Shaping a nanobody to fit a winged helix-turn-helix protein

A phenylalanine sits in a loop near the start of our target, a winged helix-turn-helix domain-containing protein from the TACK group. Further along come helices that mix greasy side chains with charged ones. Our binder is a nanobody of 121 residues.

Target sequence: MPRFPSWYIIYQILKGENRVMTEQEIYEKARAIDPMISISDVEKALMKLELNGKIRVYEGSKKGILNVELAEGTSFLTPDEE

Starting nanobody: QVQLQESGGGLVQPGGSLRLSCAASGRIPSILSMSWFRQAPGKEREFVAVAVVNSNVKFYADSVQGRFTVSRDDAKNTVYLQMNSLKPEDTAVYYCAITLRLPDGTPRRYWGQGTQVTVSA

In silico complex, binder last:
């Protein structure tokens, strides 16, 4: 059975929503696609995407809440590199 | 309790098209997504497509990307799968699934009965 990596699912969510999203919003939509995704899977996926220049992650004005958005002009990953 | 009813399956020649429908009824708490899976004889059930509720996010298996389109009619709690350019390897039982947010916050998937799609010359 083919399986998609969590980072790929999360990246598709960010591209489809095309807005700043919180980590919790991303988690909720990821679980809507694959109920088996954990918050740990999301955190690892966000780290991978950020390290590869696909997204920016930052704490906004609300303490403890991470904001995530696409980083423009960068394309370092494909699904087969996971 | 939620109930799912698929329809639209059948026998079609390669290159043909079918449109599947799945209507959800009953007590329906917060819907997170509506999706399609399929299971060919002797194979494990596999993901086909999902439409995320309150979002433009749609996600497809690579094998159907560009040929299949998922859509929703929210007023009818119905999800559709438009299947074009059908191939013999698309032959399977197609299952509708709905992912709900339970009161405790847990996502839970519910399955329909399935509808047979057969692509044969």
């Amino acid at each position: 059975m083919p399986r998609f990596p969590s980072w790929y699912i999360i990246y598709q969510i960010l591209k489809g929503e095309n807005r700043v999203m919180t980590e919790q919003e991303i988690y909720e939509k990821a679980r809507a696609i694959d109920p088996m995704i954990s918050i740990s899977d999301v955190e690892k996926a966000l780290m991978k995407l950020e390290l590869n220049g696909k997204i920016r992650v930052y704490e906004g004005s609300k303490k403890g809440i991470l904001n995530v958005e696409l980083a423009e002009g960068t394309s370092f990953l494909t699904p087969d590199e996971e | 309790q939620v109930q799912l009813q698929e329809s639209g399956g059948g026998l079609v020649q390669p290159g043909g098209s079918l449109r599947l429908s799945c209507a959800a009824s009953g007590r329906i708490p917060s819907i997170l997504s509506m999706s399609w899976f399929r299971q060919a004889p002797g194979k494990e059930r596999e993901f086909v497509a999902v439409a995320v509720v309150n979002s433009n996010v749609k996600f497809y298996a690579d094998s159907v990307q560009g040929r299949f389109t998922v859509s929703r009619d929210d007023a009818k709690n119905t999800v559709y799968l438009q299947m074009n350019s059908l191939k013999p390897e698309d032959t399977a039982v197609y299952y509708c699934a709905i992912t709900l947010r339970l009161p405790d916050g847990t996502p839970r998937r519910y399955w329909g009965q399935g509808t047979q799609v057969t692509v044969s010359a």

Every structure and binding change here is a computer prediction, not an experimental observation. Residues are numbered sequentially along each chain, not by an antibody scheme. Swaps are always in the nanobody, and each design is compared with the baseline, the best so far. The starting nanobody has no reliable modelled position on the target.

Q: What does p.Pro107Lys do in CDR3?

A: It is disfavored by the calculation. Neither version docks convincingly, so there are no contacts to explain why. Proline stays.

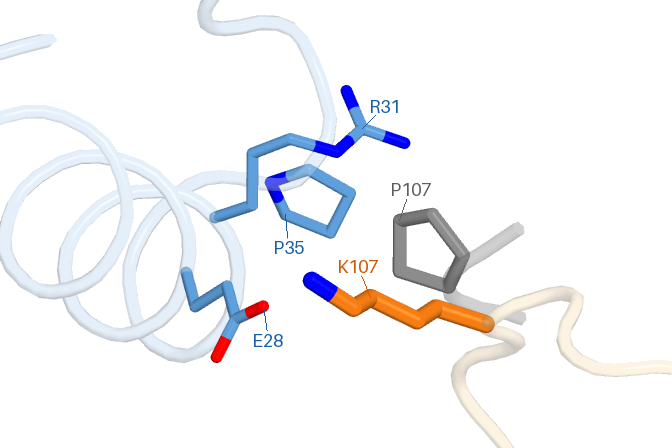
The p.Pro107Lys swap near target Glu28, Arg31 and Pro35, with the old side chain gray, the new one orange and target residues blue. These views use one predicted model apiece and draw its polar contacts as dashes; the text goes by what most predictions agree on, which may be fewer bonds.

Q: How about p.Ser33Gly in CDR1?

A: This is predicted to boost binding and becomes the baseline. A credible pose appears, with the glycine just grazing target Ala32. Dropping the side chain may let the two surfaces approach more closely.

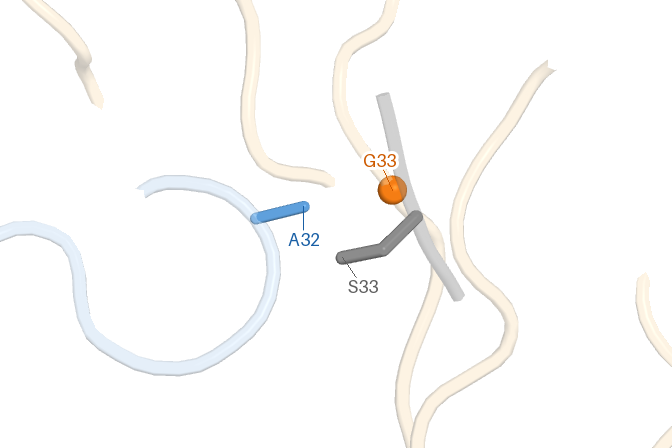
The p.Ser33Gly swap beside target Ala32.

Q: What if p.Phe59Leu in CDR2 is paired with p.Thr99Val in CDR3?

A: The pair is superior by the score, and both carry forward. Leucine keeps the ring's contacts with target Phe4, Ile9, Gln12 and Ile33, giving up Tyr8. Threonine only brushed target Arg31, Ala32 and Pro35, whereas valine rests against the last two, nonpolar partners that plausibly prefer a methyl to a hydroxyl. Nanobody Arg109 loses its hydrogen bond to the target's Ala32 backbone. Neither swap can claim the gain alone.

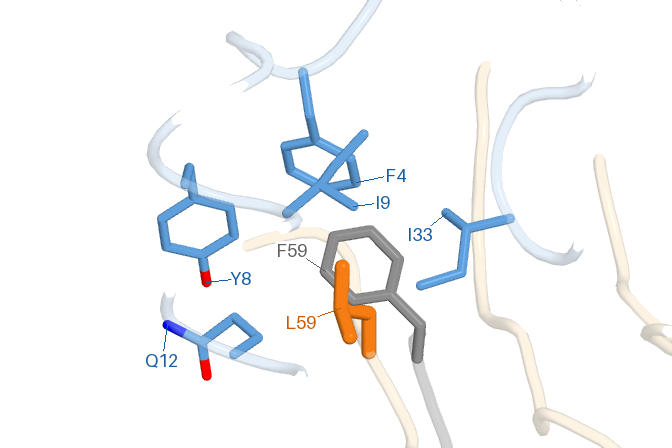
The p.Phe59Leu swap among target Phe4, Tyr8, Ile9, Gln12 and Ile33.

Q: How do p.Val57Lys in CDR2 and p.Gly105Val in CDR3 fare?

A: They are strongly disfavored by the calculation, and no reliable pose remains. In the baseline, Val57 nestles against target Ile13, Gly16 and Glu17, while Gly105 makes a backbone hydrogen bond to target Arg31. A long, charged lysine may not fit the first spot, though either swap could be responsible.

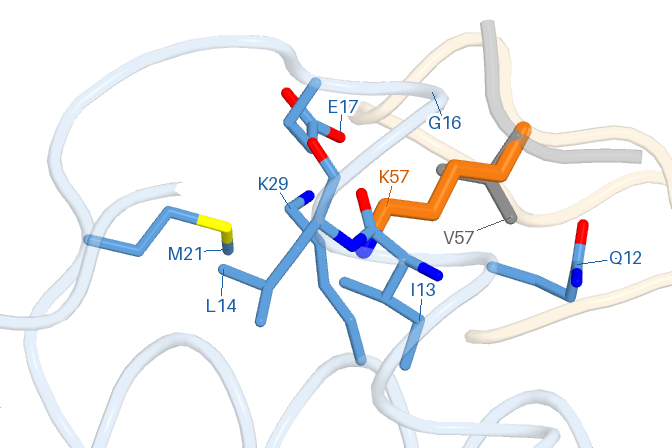
The p.Val57Lys swap, overlaid on the earlier pose, near target Ile13, Gly16 and Glu17.

Q: And p.Asn54Asp with p.Ser55Gly, both in CDR2?

A: This design is inferior by the score. Position 54 goes from skimming target Lys29 to making a backbone hydrogen bond with it. But glycine lacks the hydroxyl that Ser55 offered target Glu17, so that bond goes, as does nanobody Val57's contact with target Gly16. The losses seem to outweigh the gain.

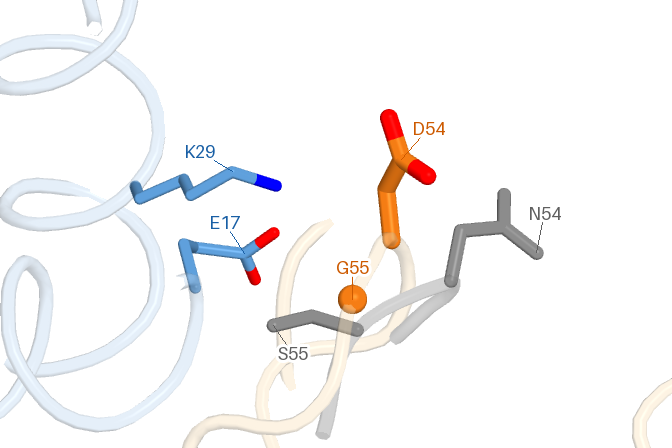
The p.Asn54Asp and p.Ser55Gly swaps beside target Glu17 and Lys29.

Q: What comes of p.Leu59Phe plus p.Pro107Val?

A: Together they are predicted to diminish binding. The restored ring trades target Ile9 for Tyr8, and valine leans on target Arg31 and Pro35 just as proline does. Nanobody Gly105 loses its backbone bond to Arg31, which may contribute.

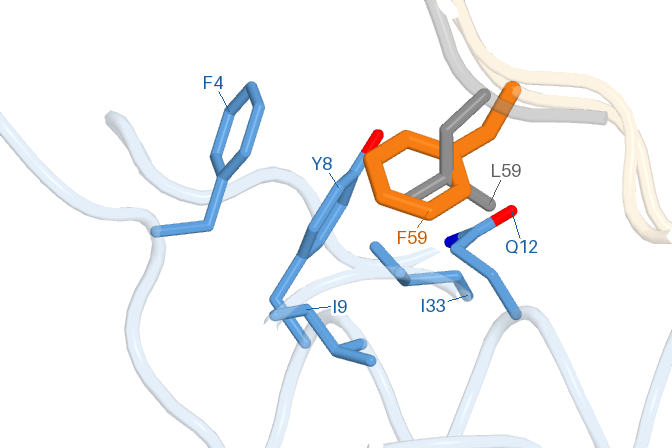
The p.Leu59Phe swap among target Phe4, Tyr8, Ile9, Gln12 and Ile33.

Q: What about p.Asn56Gln in CDR2, with p.Leu59Asn and p.Gly105Trp?

A: The trio is far inferior by the score and has no trustworthy pose. Asn56 hardly reaches target Gly16, so the other swaps are likelier suspects. One puts a polar amide in the largely greasy patch around target Phe4, and the other adds a bulky ring beside target Arg31.

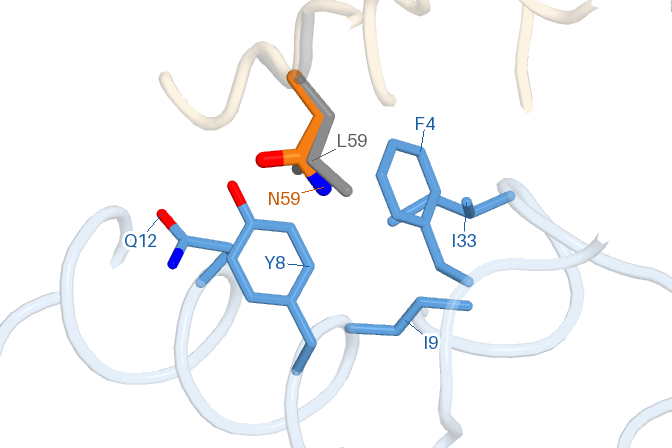
The p.Leu59Asn swap, overlaid on the earlier pose, near target Phe4, Ile9, Gln12 and Ile33.

Q: Where do p.Leu32Asp in CDR1 and p.Leu59Thr take us?

A: They are predicted to diminish binding sharply, and the docking becomes uncertain. Leu32 covers target Ala32, and Leu59 lies on the Phe4 patch. Making both polar probably removes hydrophobic contact, but their shares cannot be separated.

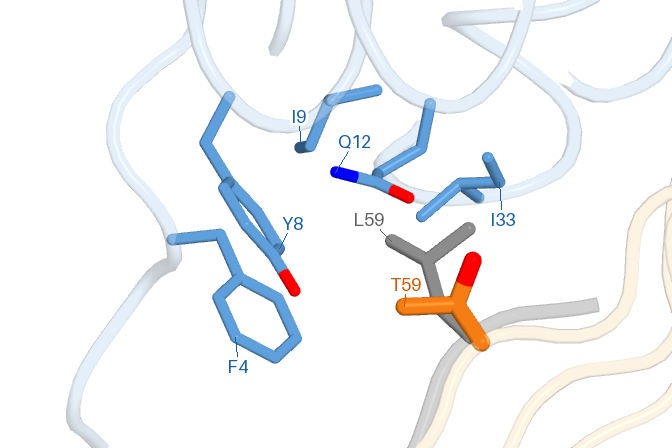
The p.Leu59Thr swap, overlaid on the earlier pose, near target Phe4, Ile9, Gln12 and Ile33.

Q: What happens with p.Val57His alone?

A: The calculation disfavors it heavily, finding no dependable pose. Valine's fit against target Ile13, Gly16 and Glu17 apparently leaves little tolerance for a larger, more polar side chain, which would also account for the lysine design.

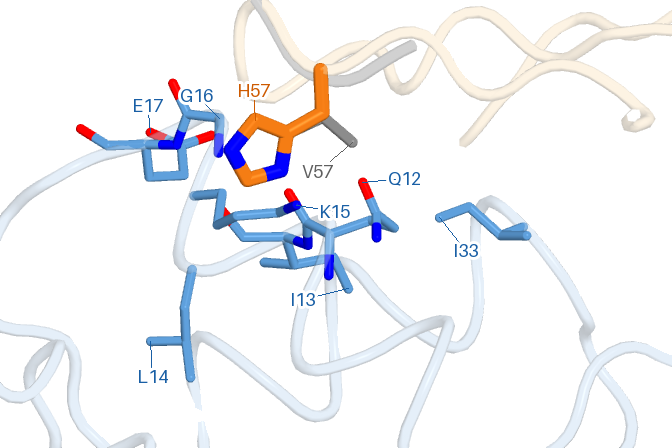
The p.Val57His swap, overlaid on the earlier pose, near target Ile13, Gly16 and Glu17.

Q: How does p.Arg101Phe play out in CDR3?

A: It is inferior by the score. Arginine forms a salt bridge with target Glu28 while sitting near the like charge of target Arg31. Phenylalanine avoids that repulsion and lies against Arg31, but forfeits the bridge, which appears to be worth more.

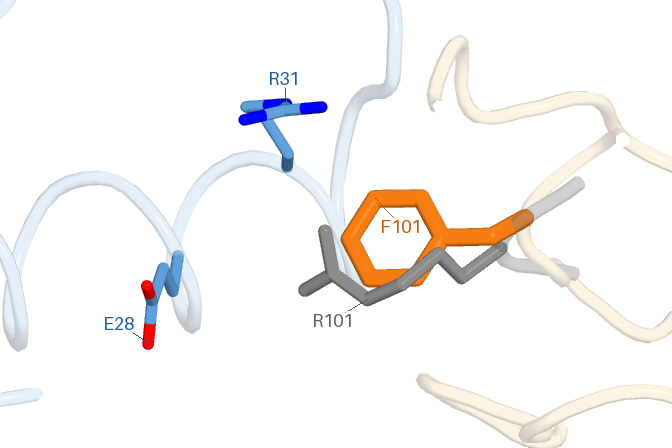
The p.Arg101Phe swap beside target Glu28 and Arg31.

Q: What if p.Val50Leu in CDR2 joins p.Arg101Tyr and p.Pro107Leu?

A: This set is predicted to diminish binding greatly, and its placement is unreliable. Tyrosine cannot form the salt bridge to target Glu28. The leucines add bulk where Val50 meets target Ile33 and Pro107 meets target Arg31 and Pro35. Any of the three could matter.

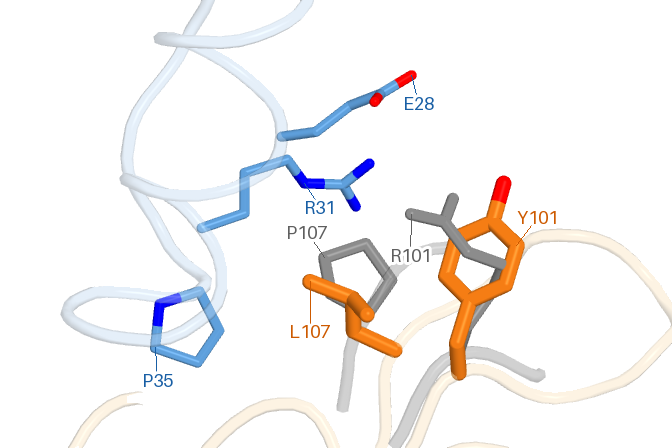
The p.Pro107Leu and p.Arg101Tyr swaps near target Glu28, Arg31 and Pro35.

Q: What does p.Pro107Ala do?

A: It is favored by the calculation and joins the baseline. Alanine retains proline's contacts with target Arg31 and Pro35. The gains are over in CDR2, where Val52 now rests on target Lys29 and Asn54 makes a backbone hydrogen bond to it. A small side chain may let the nanobody settle better, consistent with the poorer designs carrying lysine, valine or leucine here.

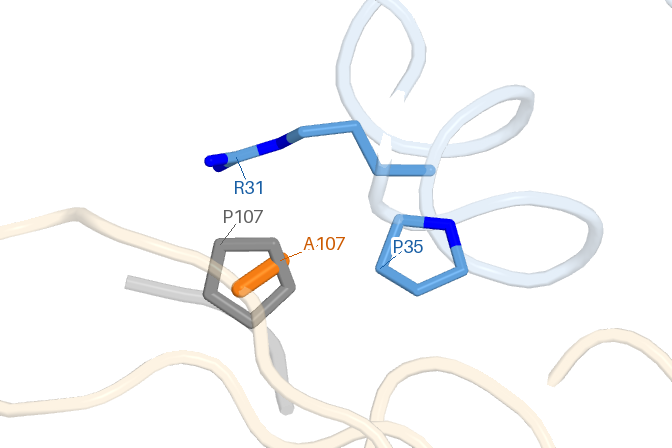
The p.Pro107Ala swap beside target Arg31 and Pro35.

Q: And p.Gly33Asp?

A: It is far inferior by the score, with no convincing pose. Glycine sits at the edge of contact with target Ala32. Since serine also leaves the docking uncertain, there is probably little room here for a side chain, especially a charged one.

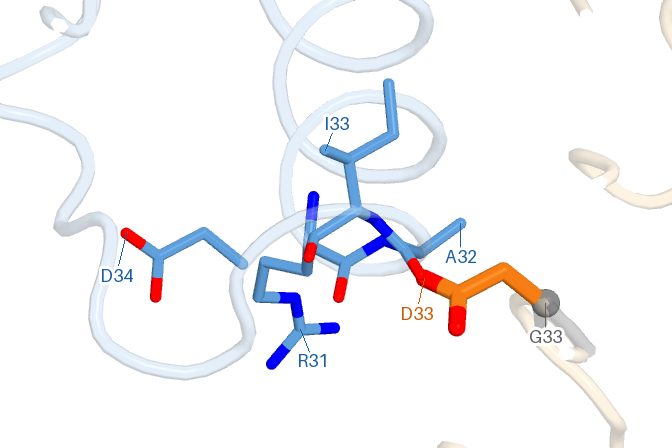
The p.Gly33Asp swap, overlaid on the earlier pose, near target Arg31, Ala32, Ile33 and Asp34.

Q: How does p.Arg101Lys compare?

A: Predicted binding is essentially unchanged, so arginine stays. Lysine preserves the salt bridge to target Glu28, though its charge comes close to target Arg31. Set beside the aromatic swaps, this suggests that positive charge matters more than exact shape.

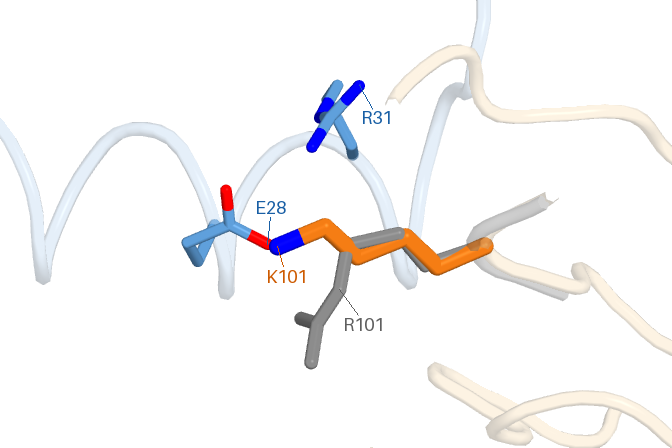
The p.Arg101Lys swap beside target Glu28 and Arg31.

Q: What about p.Val52Ile in CDR2?

A: The calculation is indifferent, and valine remains. Both side chains touch target Lys29, Ala32 and Ile33, so the extra carbon finds no new partner.

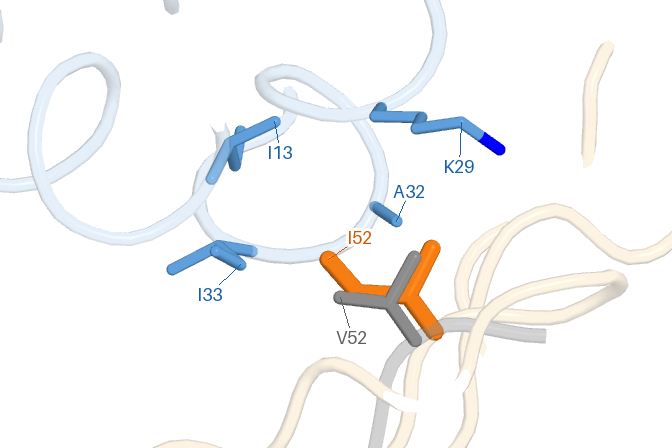
The p.Val52Ile swap among target Ile13, Lys29, Ala32 and Ile33.

Q: What comes of p.Val53Ser in CDR2, with p.Leu59Val and p.Gly105Asp?

A: The combination is predicted to boost binding, and all three are kept. Position 53 still only grazes target Lys29. Val59 holds target Phe4 and Gln12 but loses Ile33, and Asp105 retains the backbone bond to target Arg31. A negative charge near that arginine could help, but the contacts show no new interaction to explain the gain.

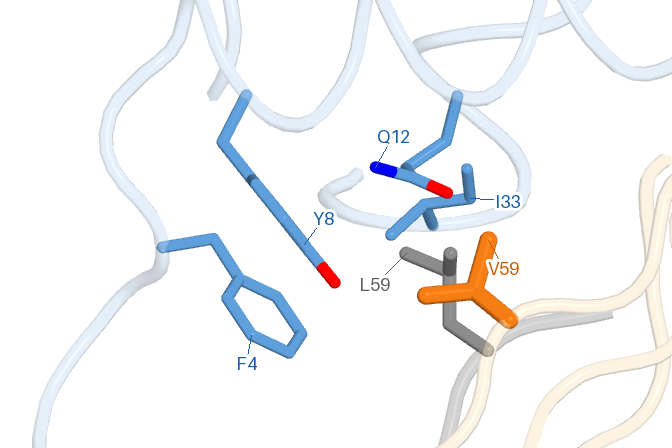
The p.Leu59Val swap near target Phe4, Tyr8, Gln12 and Ile33.

That design is the overall best, far superior to the start by the score and with a confidently predicted interface. It carries p.Ser33Gly, p.Val53Ser, p.Phe59Val, p.Thr99Val, p.Gly105Asp and p.Pro107Ala.

Final nanobody: QVQLQESGGGLVQPGGSLRLSCAASGRIPSILGMSWFRQAPGKEREFVAVAVSNSNVKVYADSVQGRFTVSRDDAKNTVYLQMNSLKPEDTAVYYCAIVLRLPDDTARRYWGQGTQVTVSA

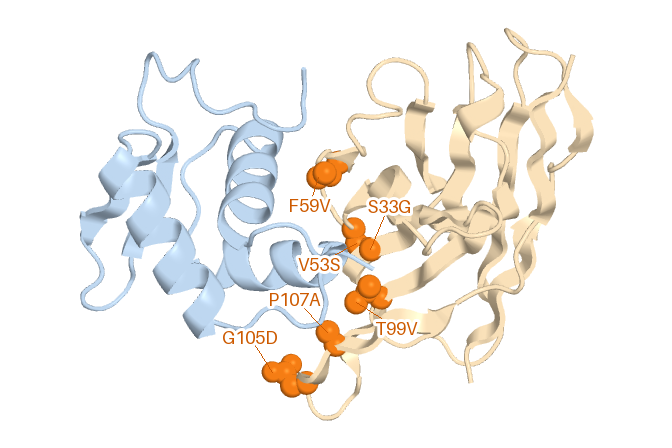
The whole final complex, with the target pale blue, the nanobody pale orange and side chains that differ from the start as orange spheres.

So what does this target want? The predictions favor compact, nonpolar contact. Nanobody Leu32, Val50, Val52 and Val99 cover target Ala32, Ile33 and Pro35, while Val57 fits against target Ile13 and Gly16. Val59 and framework Phe47 meet target Phe4, and framework Phe37 and Trp111 meet target Met1. Small residues are preferred at nanobody positions 33 and 107, namely glycine and alanine.

Around that core, the predictions favor a positive charge at nanobody position 101 for target Glu28 and a hydroxyl at 55 for target Glu17. Backbone hydrogen bonds link nanobody 54 to target Lys29 and nanobody 105 to target Arg31, and nanobody Arg109 bonds to the backbone of target Ile33.

The calculation argues against larger polar side chains at nanobody positions 33 and 57, and against losing the charge at 101. Polar residues at 32 or 59 and valine or tryptophan at 105 also look risky, though these appear only alongside other swaps.